A tyrosine marks one end of a long helical site on the C4-type zinc ribbon domain-containing protein from Bacteroidota, the target of this 75-residue minibinder. Every structure here is computed, and every verdict on binding comes from assessing those modelled interfaces rather than from measurement.

Target sequence: MTVQKSYSVEDKLKALFNVQAFDSKLDKLRAVRGELPLEVSDLEDEITGLDTRIQNIENEIDELKEKIRVNNQKIVDSNSLIKKYSEQLNNVKNNREYEALNKEVELQGLEILAAEKRINDSNKIIEEKNMMIETVKGALENRSSDLEHKKSELTEIVAETEKEEEILLKERLEVEKHVDEKLLKAYDRIRNNVKNGIAIAPVLRSSCGGCFAKLPPQLEADIRSYKKIVICEHCGRVLVDAKLAGIAEEEIVEEEKPKLRRRLGAKKEEE

Starting binder: GDDDDDDEKKIKKKFIKKFMGKIIDMIGTTEQRIIEAEPNADTPEGIERLKQLLETLIALYETLIFLLQQLAALN

This is the structural model for those sequences.
């Protein structure tokens, strides 16, 4: 059974502003946690790209080795043909047949020389590609080490932010007990429809603190009176007096602590 | 030999000598490539290239020796 207490408009607005303050802190905390996986994902993509590059170079080397095997076989076949043609000289009956055999020997000799050149050229390319693989493997090892380090840092930051999130949610739950269910639902609806997370806006310099539209002087008087809940006609946010916003912020101010430092983003600066 | 046999032998000798000339040219080119390949025969690929060149040289010399025997048999 929920004990229902009648709260003033001022008390309700103060509680809502405090709920919003906790929700804003939660959003900032979640944003920090959401940004860290992008660096890990970028490194994973880079590593995948390096692995693919190595595989492509290895495939190119395999093609060159096959080309070498084919050309070695051509040399063997050509030498066999030259020997065969030399043996056939005993069976030749006329000048036309002799000239054909001599032409064939010339052609096979040229094939041997061309095939040997292709083998030599292919071997030089293989040597170059093997050196390329060693360079890419070095880069792969370096990026893999970077990834492991960043994953460890991510795990630490996630653990720290989960503890802080739990504390903030508990505190939010206590403050929200002072706000009726209808008003809290209205707050949630407004907050989900605004991009900056401000559903309860202080009046600043005669303007809405959320959309910065100028407010009529009578509306400012109504806000300061706390007789009713006042809505910004331009953006739909709930308006509160700046003094109330300052008091509410003081009640939820946390001590400055040396915590939640982004070691992943902190780098040694060269001056 | 008869006149027809002598003409046939003369023609055959001519083409054997032409064939031998082509083999000798190929031997020379192969020997030059072996000389060029020897300084770099400290890798598996360089050793395989040198092996193939030597096998080709041996095959060419065997053919040349066969042709010399054929030429001698026509005398």
């Amino acid at each position: 059974m929920t004990v229902q207490k009648s709260y003033s408009v001022e008390d309700k607005l103060k509680a809502l502003f405090n709920v919003q303050a906790f929700d804003s802190k939660l959003d900032k905390l979640r944003a920090v946690r959401g940004e860290l996986p992008l660096e890990v994902s970028d490194l994973e993509d880079e590593i995948t790209g390096l692995d693919t590059r190595i595989q492509n170079i290895e495939n190119e080397i395999d093609e060159l080795k096959e080309k070498i095997r084919v050309n070695n076989q051509k040399i063997v076949d050509s030498n066999s043909l030259i020997k065969k043609y030399s043996e056939q000289l005993n069976n030749v009956k006329n000048n036309r047949e002799y000239e054909a055999l001599n032409k064939e020997v010339e052609l096979q000799g040229l094939e041997i020389l061309a095939a040997e050149k292709r083998i030599n050229d292919s071997n030089k390319i293989i040597e170059e590609k093997n050196m390329m693989i060693e360079t890419v493997k070095g880069a792969l090892e370096n990026r893999s080490s970077d990834l492991e380090h960043k994953k460890s840092e991510l795990t630490e930051i996630v653990a720290e932010t989960e503890k802080e999130e739990e504390i903030l949610l508990k505190e939010r739950l206590e403050v929200e007990k002072h706000v009726d269910e209808k008003l809290l639902k209205a707050y949630d609806r407004i907050r989900n429809n605004v991009k900056n997370g401000i559903a309860i806006a202080p009046v600043l310099r005669s303007s809405c603190g959320g959309c910065f539209a100028k407010l009529p002087p009578q509306l400012e008087a109504d806000i300061r009176s706390y007789k009713k809940i006042v809505i910004c006609e331009h953006c739909g946010r709930v308006l509160v007096d700046a003094k109330l916003a300052g008091i509410a912020e003081e009640e939820i101010v946390e001590e400055e602590k040396p915590k939640l430092r982004r070691r992943l983003g902190a780098k040694k600066e060269e001056e | 030999g008869d006149d027809d046999d002598d003409d046939e032998k003369k023609i055959k000798k001519k083409f054997i000598k032409k064939f031998m000339g082509k083999i000798i040219d190929m031997i020379g080119t192969t020997e030059q490539r072996i000389i060029e390949a020897e300084p770099n025969a400290d890798t598996p690929e360089g050793i395989e290239r040198l092996k193939q060149l030597l096998e080709t040289l041996i095959a060419l010399y065997e053919t040349l020796i066969f042709l010399l025997q054929q030429l001698a048999a026509l005398n």

The binder lays two helices along the site. Each candidate makes changes to the best binder so far, called the parent sequence, and is compared with it.

## What does T63V/Q69K do?

On the binder's second helix, Thr63 grazes target Ile82, Lys83 and Ser86, while Gln69 has no consistent partner. The pair is predicted to be severely damaging. No reliable binding arrangement emerges, and such faint original contacts do not explain why.

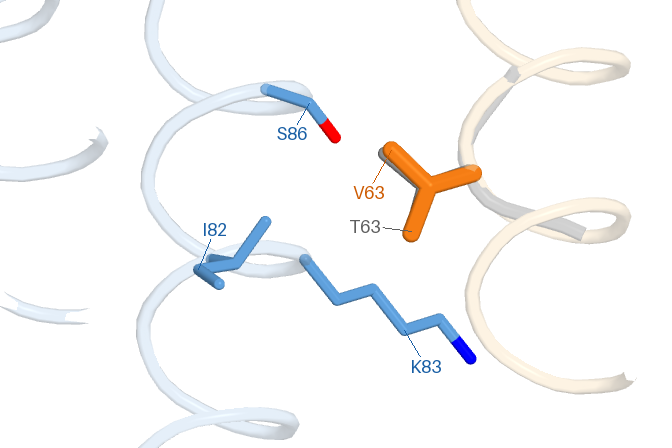
T63V overlaid on the parent pose near target Ile82, Lys83 and Ser86, with the old side chain gray, the new one orange and target residues blue. Here and below, any dashes link polar atoms that lie close in one sampled model; only those that persist from model to model count as bonds in the text.

## How does F19K/Q70R fare?

Binder Phe19, on the first helix, rests against target Tyr85, Ser86, Leu89 and Val105, with a backbone hydrogen bond to Asn102. Binder Gln70, on the second, hydrogen-bonds to target Asn90. Replacing both is predicted to be very damaging, and the binder's placement becomes uncertain. Putting a charge in a largely nonpolar patch may be costly, though either change could be responsible.

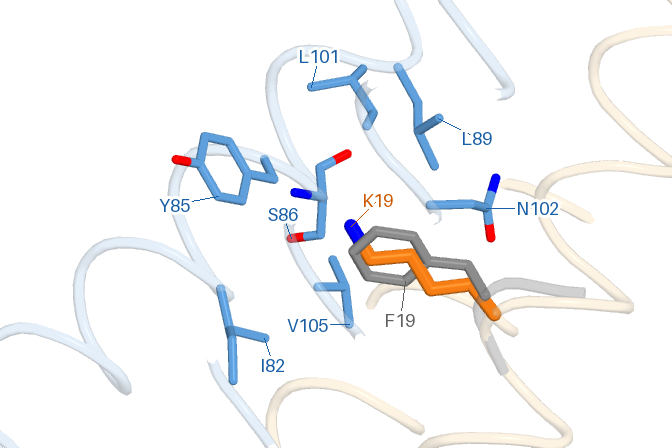
F19K overlaid on the parent pose near target Tyr85, Leu89 and Val105.

## What about F19L alone?

This change swaps the same binder ring, lying against target Tyr85, Leu89 and Val105, for a smaller nonpolar side chain. It is predicted to be severely damaging, with no dependable pose. Hydrophobicity alone seems insufficient: branched leucine may lack the reach or shape to fill the patch.

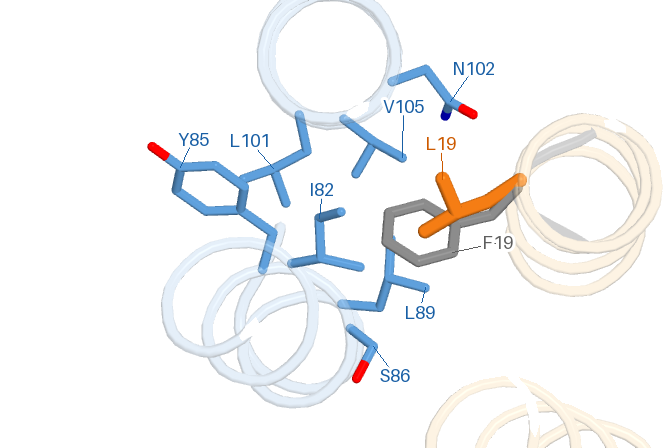
F19L overlaid on the parent pose near target Tyr85, Leu89 and Val105.

## What follows from F15A/K22Y/F66P?

On the first helix, binder Phe15 contacts target Asn95, Tyr98 and Glu99, and binder Lys22 meets target Asn102 and Val105 and forms a salt bridge with Glu106. On the second, binder Phe66 lies against target Ser86 and Glu87. The combination is predicted to be damaging, and its pose is uncertain. Lost ring packing or a proline-distorted helix could each contribute.

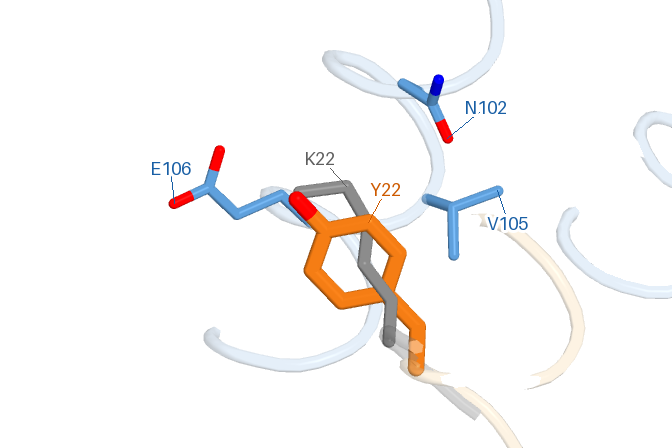
K22Y beside target Asn102, Val105 and Glu106.

## Does E45Q matter?

Binder Glu45, early in the second helix, touches target Asn123. Removing its charge is predicted to be tolerated, with no real gain, so the parent sequence stays. Glutamine keeps the contact, suggesting that this neutral partner needs no charge opposite it.

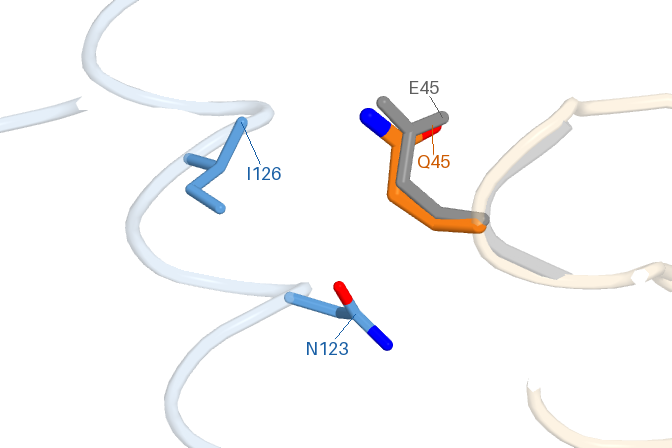
E45Q near target Asn123 and Ile126.

## How does I23F/L53K/Q70H compare?

Binder Ile23, on the first helix, brushes target Ile82 and Val105. On the second, binder Leu53 leans on target Glu116, and binder Gln70 bonds to target Asn90. This candidate is predicted to be highly damaging and finds no trustworthy pose. Crowding at position 23 or a lost hydrogen bond is plausible, but neither is isolated.

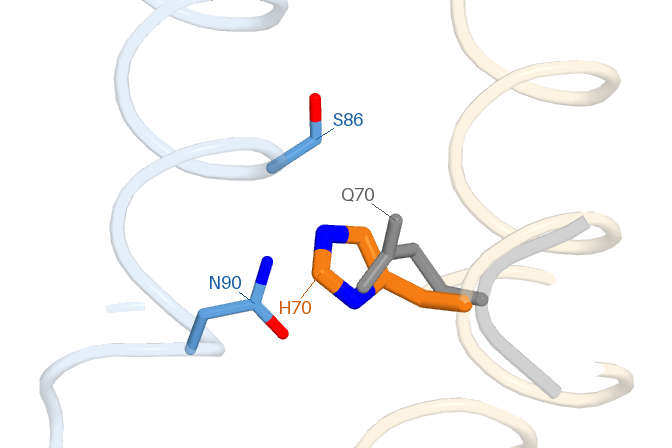
Q70H overlaid on the parent pose near target Ser86 and Asn90.

## What happens with R33F/F66L?

Binder Arg33, on the first helix, lies against target Leu113, hydrogen-bonds to its backbone and forms a salt bridge with Glu116. Binder Phe66 covers target Ser86 and Glu87. The pair is predicted to be advantageous and becomes the parent sequence.

Binder Phe33 packs against target Leu113 and Glu116, and binder Leu66 keeps its predecessor's partners. Binder Arg49 and Gln70 gain hydrogen bonds to the target backbone at Glu116 and Ser86 respectively, while a few packing contacts lapse. A ring may suit Leu113 better than a charged group does, but the two changes share the credit.

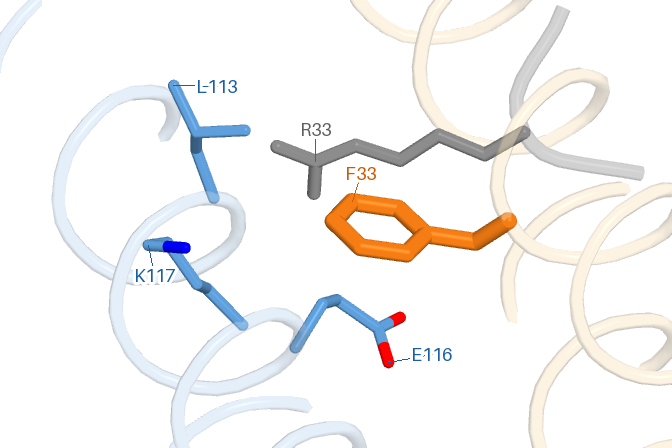
R33F beside target Leu113, Glu116 and Lys117.

## What does T56N bring?

Midway along the second helix, binder Thr56 touches target Ile75. This single change is predicted to be advantageous and is carried forward. Asparagine retains that contact and adds a hydrogen bond to target Glu116, probably because its compact amide reaches a little farther than threonine's hydroxyl.

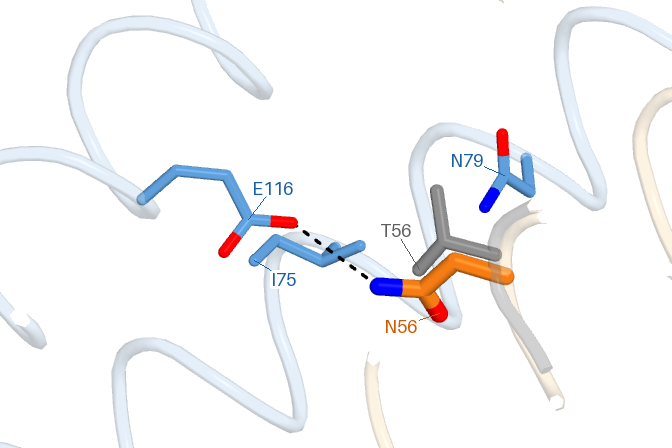
T56N among target Ile75, Asn79 and Glu116.

## What comes of F15K/L53Q?

Binder Phe15 now sits among target Val92, Asn94, Asn95 and Tyr98, while binder Leu53 only skims target Glu116. Making both polar is predicted to be severely damaging, leaving no credible pose. Losing the ring beside Tyr98 is a likely cause, although Leu53 might also support the binder's own fold.

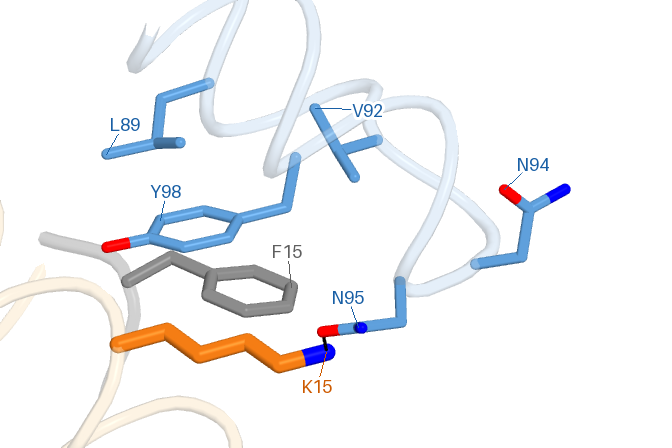
F15K near target Val92, Asn95 and Tyr98.

## How does R49Y perform?

Binder Arg49, on the second helix, makes a salt bridge with target Glu116, hydrogen-bonds to its backbone and to Asn120, and rests on Ile119. The change is predicted to be damaging. Of those contacts, tyrosine keeps only Ile119. The lost polar bonds apparently outweigh gains elsewhere, including a hydrogen bond from binder Asn56 to target Asn79.

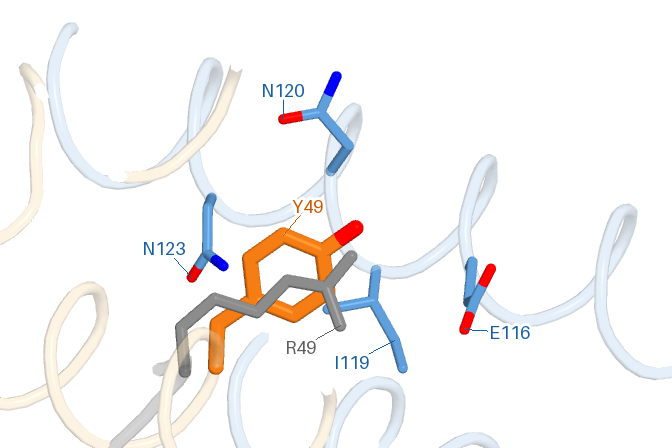
R49Y near target Glu116, Ile119, Asn120 and Asn123.

## And F15W/R49N?

These changes replace the binder's ring beside target Tyr98 and its arginine bonded to target Glu116 and Asn120. Together they are predicted to be tolerated, leaving the parent sequence in place. Binder Trp15 keeps all the ring's partners. Binder Asn49 hydrogen-bonds to target Asn120 and Asn123, while binder Thr30 picks up target Glu116. The salt bridge thus looks replaceable when other polar bonds form, though the two changes could offset each other.

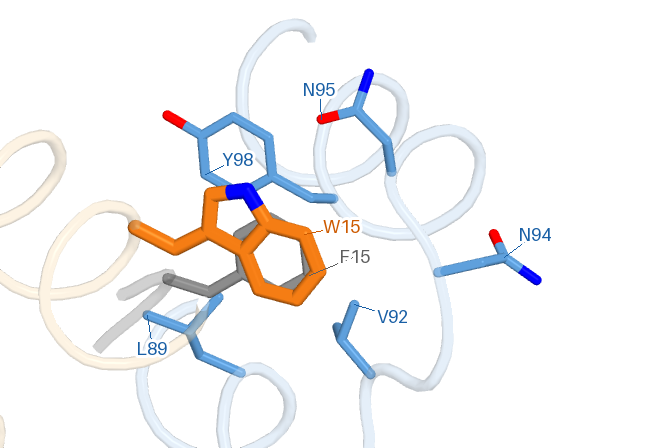
F15W near target Val92, Asn95 and Tyr98.

## Does K22Q make a difference?

In the current parent sequence, binder Lys22 contacts just target Asn102. Glutamine is predicted to be tolerated, about level with lysine, and is not kept. It touches target Val105 instead, while binder Lys18 takes over Asn102. The charge at position 22 seems dispensable here.

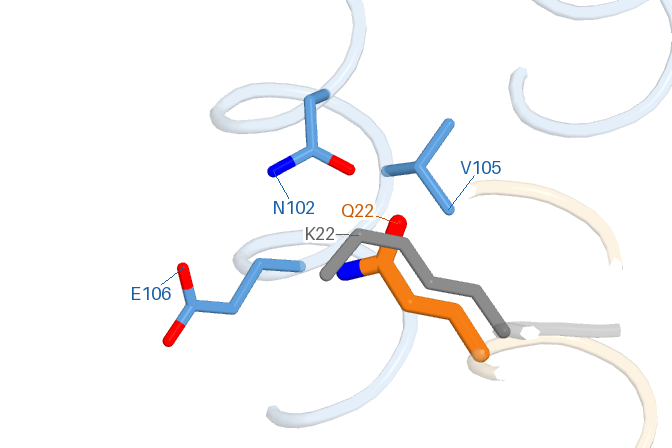
K22Q beside target Asn102, Val105 and Glu106.

## Where does R49I/Q52W/N56R lead?

All three sit on the second helix. Binder Arg49 bonds to target Glu116 and Asn120, binder Gln52 touches target Asn72, and binder Asn56 meets target Ile75 and Glu116. The set is predicted to be strongly damaging, and the binder shifts position.

Binder Ile49 makes only packing contacts, with target Ile119 and Asn123. Binder Trp52 meets target Ile68 and Asn72, and binder Arg56 bonds to target Asn72 and Glu116. The first helix loses contacts with target Val92 and Tyr98, so the added bulk may pry the binder out of place.

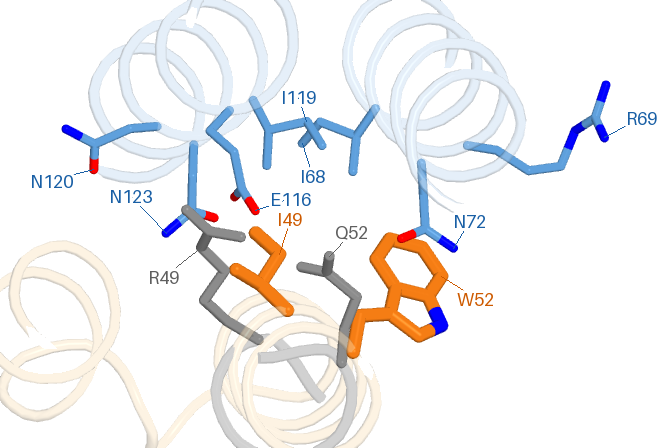
R49I and Q52W near target Ile68, Asn72, Ile119 and Asn123.

## What is the effect of F19M/N40K/Q52H?

Binder Phe19 now spans target Tyr85, Ser86, Leu89, Tyr98, Leu101, Asn102 and Val105. Binder Asn40, on the first helix, has no regular partner, and binder Gln52 touches target Asn72. The trio is predicted to be advantageous and is adopted.

Binder Met19 gives up both tyrosines but keeps the rest, adding a backbone hydrogen bond to target Asn102. Binder Lys40 grazes target Glu127, His52 keeps target Asn72, and binder Ile11 and Lys12 regain target Tyr98. Long, flexible methionine may fit where leucine does not, but no change can be credited individually.

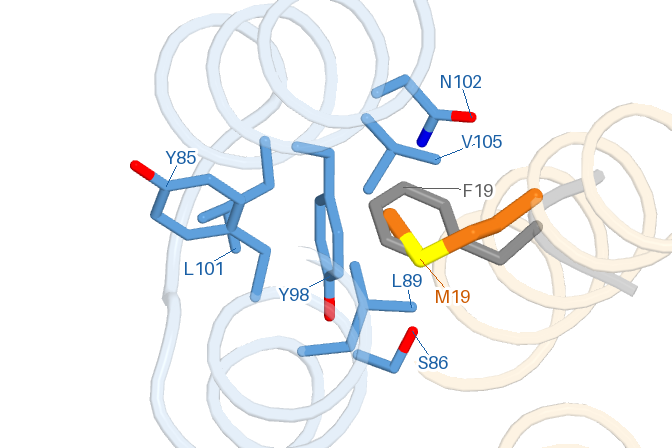
F19M near target Leu89, Leu101, Asn102 and Val105.

## What does this target want?

The best design combines R33F/F66L, T56N and F19M/N40K/Q52H. Its modelled interface is confident, and it is predicted to be highly advantageous relative to the start.

Final binder: GDDDDDDEKKIKKKFIKKMMGKIIDMIGTTEQFIIEAEPKADTPEGIERLKHLLENLIALYETLILLLQQLAALN

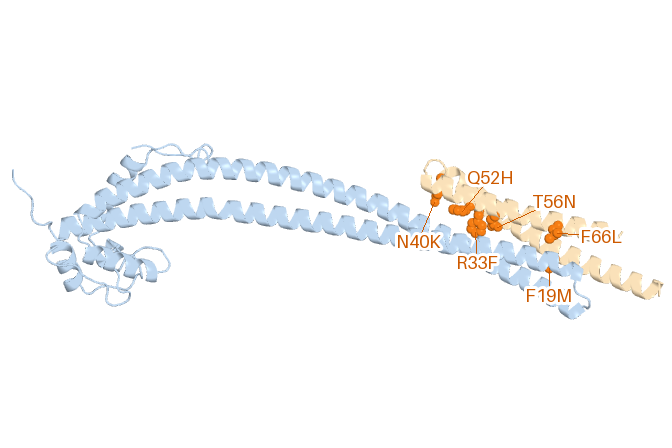
The final complex, with the target pale blue, the binder pale orange and changed side chains as orange spheres.

The predictions favor an aromatic ring at binder position 15, beside target Tyr98, and phenylalanine or methionine at 19, against target Leu89 and Val105. Farther along, they favor hydrogen bonding: asparagine at binder position 56 for target Glu116 and Asn79, and arginine, or possibly asparagine, at 49 for target Asn120. Binder Phe33 over target Leu113 and binder Leu66 by target Ser86 are favored as a pair. Binder positions 22 and 45 accept glutamine.

The models argue against leucine at binder position 19 and tyrosine at 49. More tentatively, since these changes come in combinations, avoid lysine at 15 or 19, proline in the second helix, added bulk at both 52 and 56, and replacing the binder's Gln70 beside target Asn90.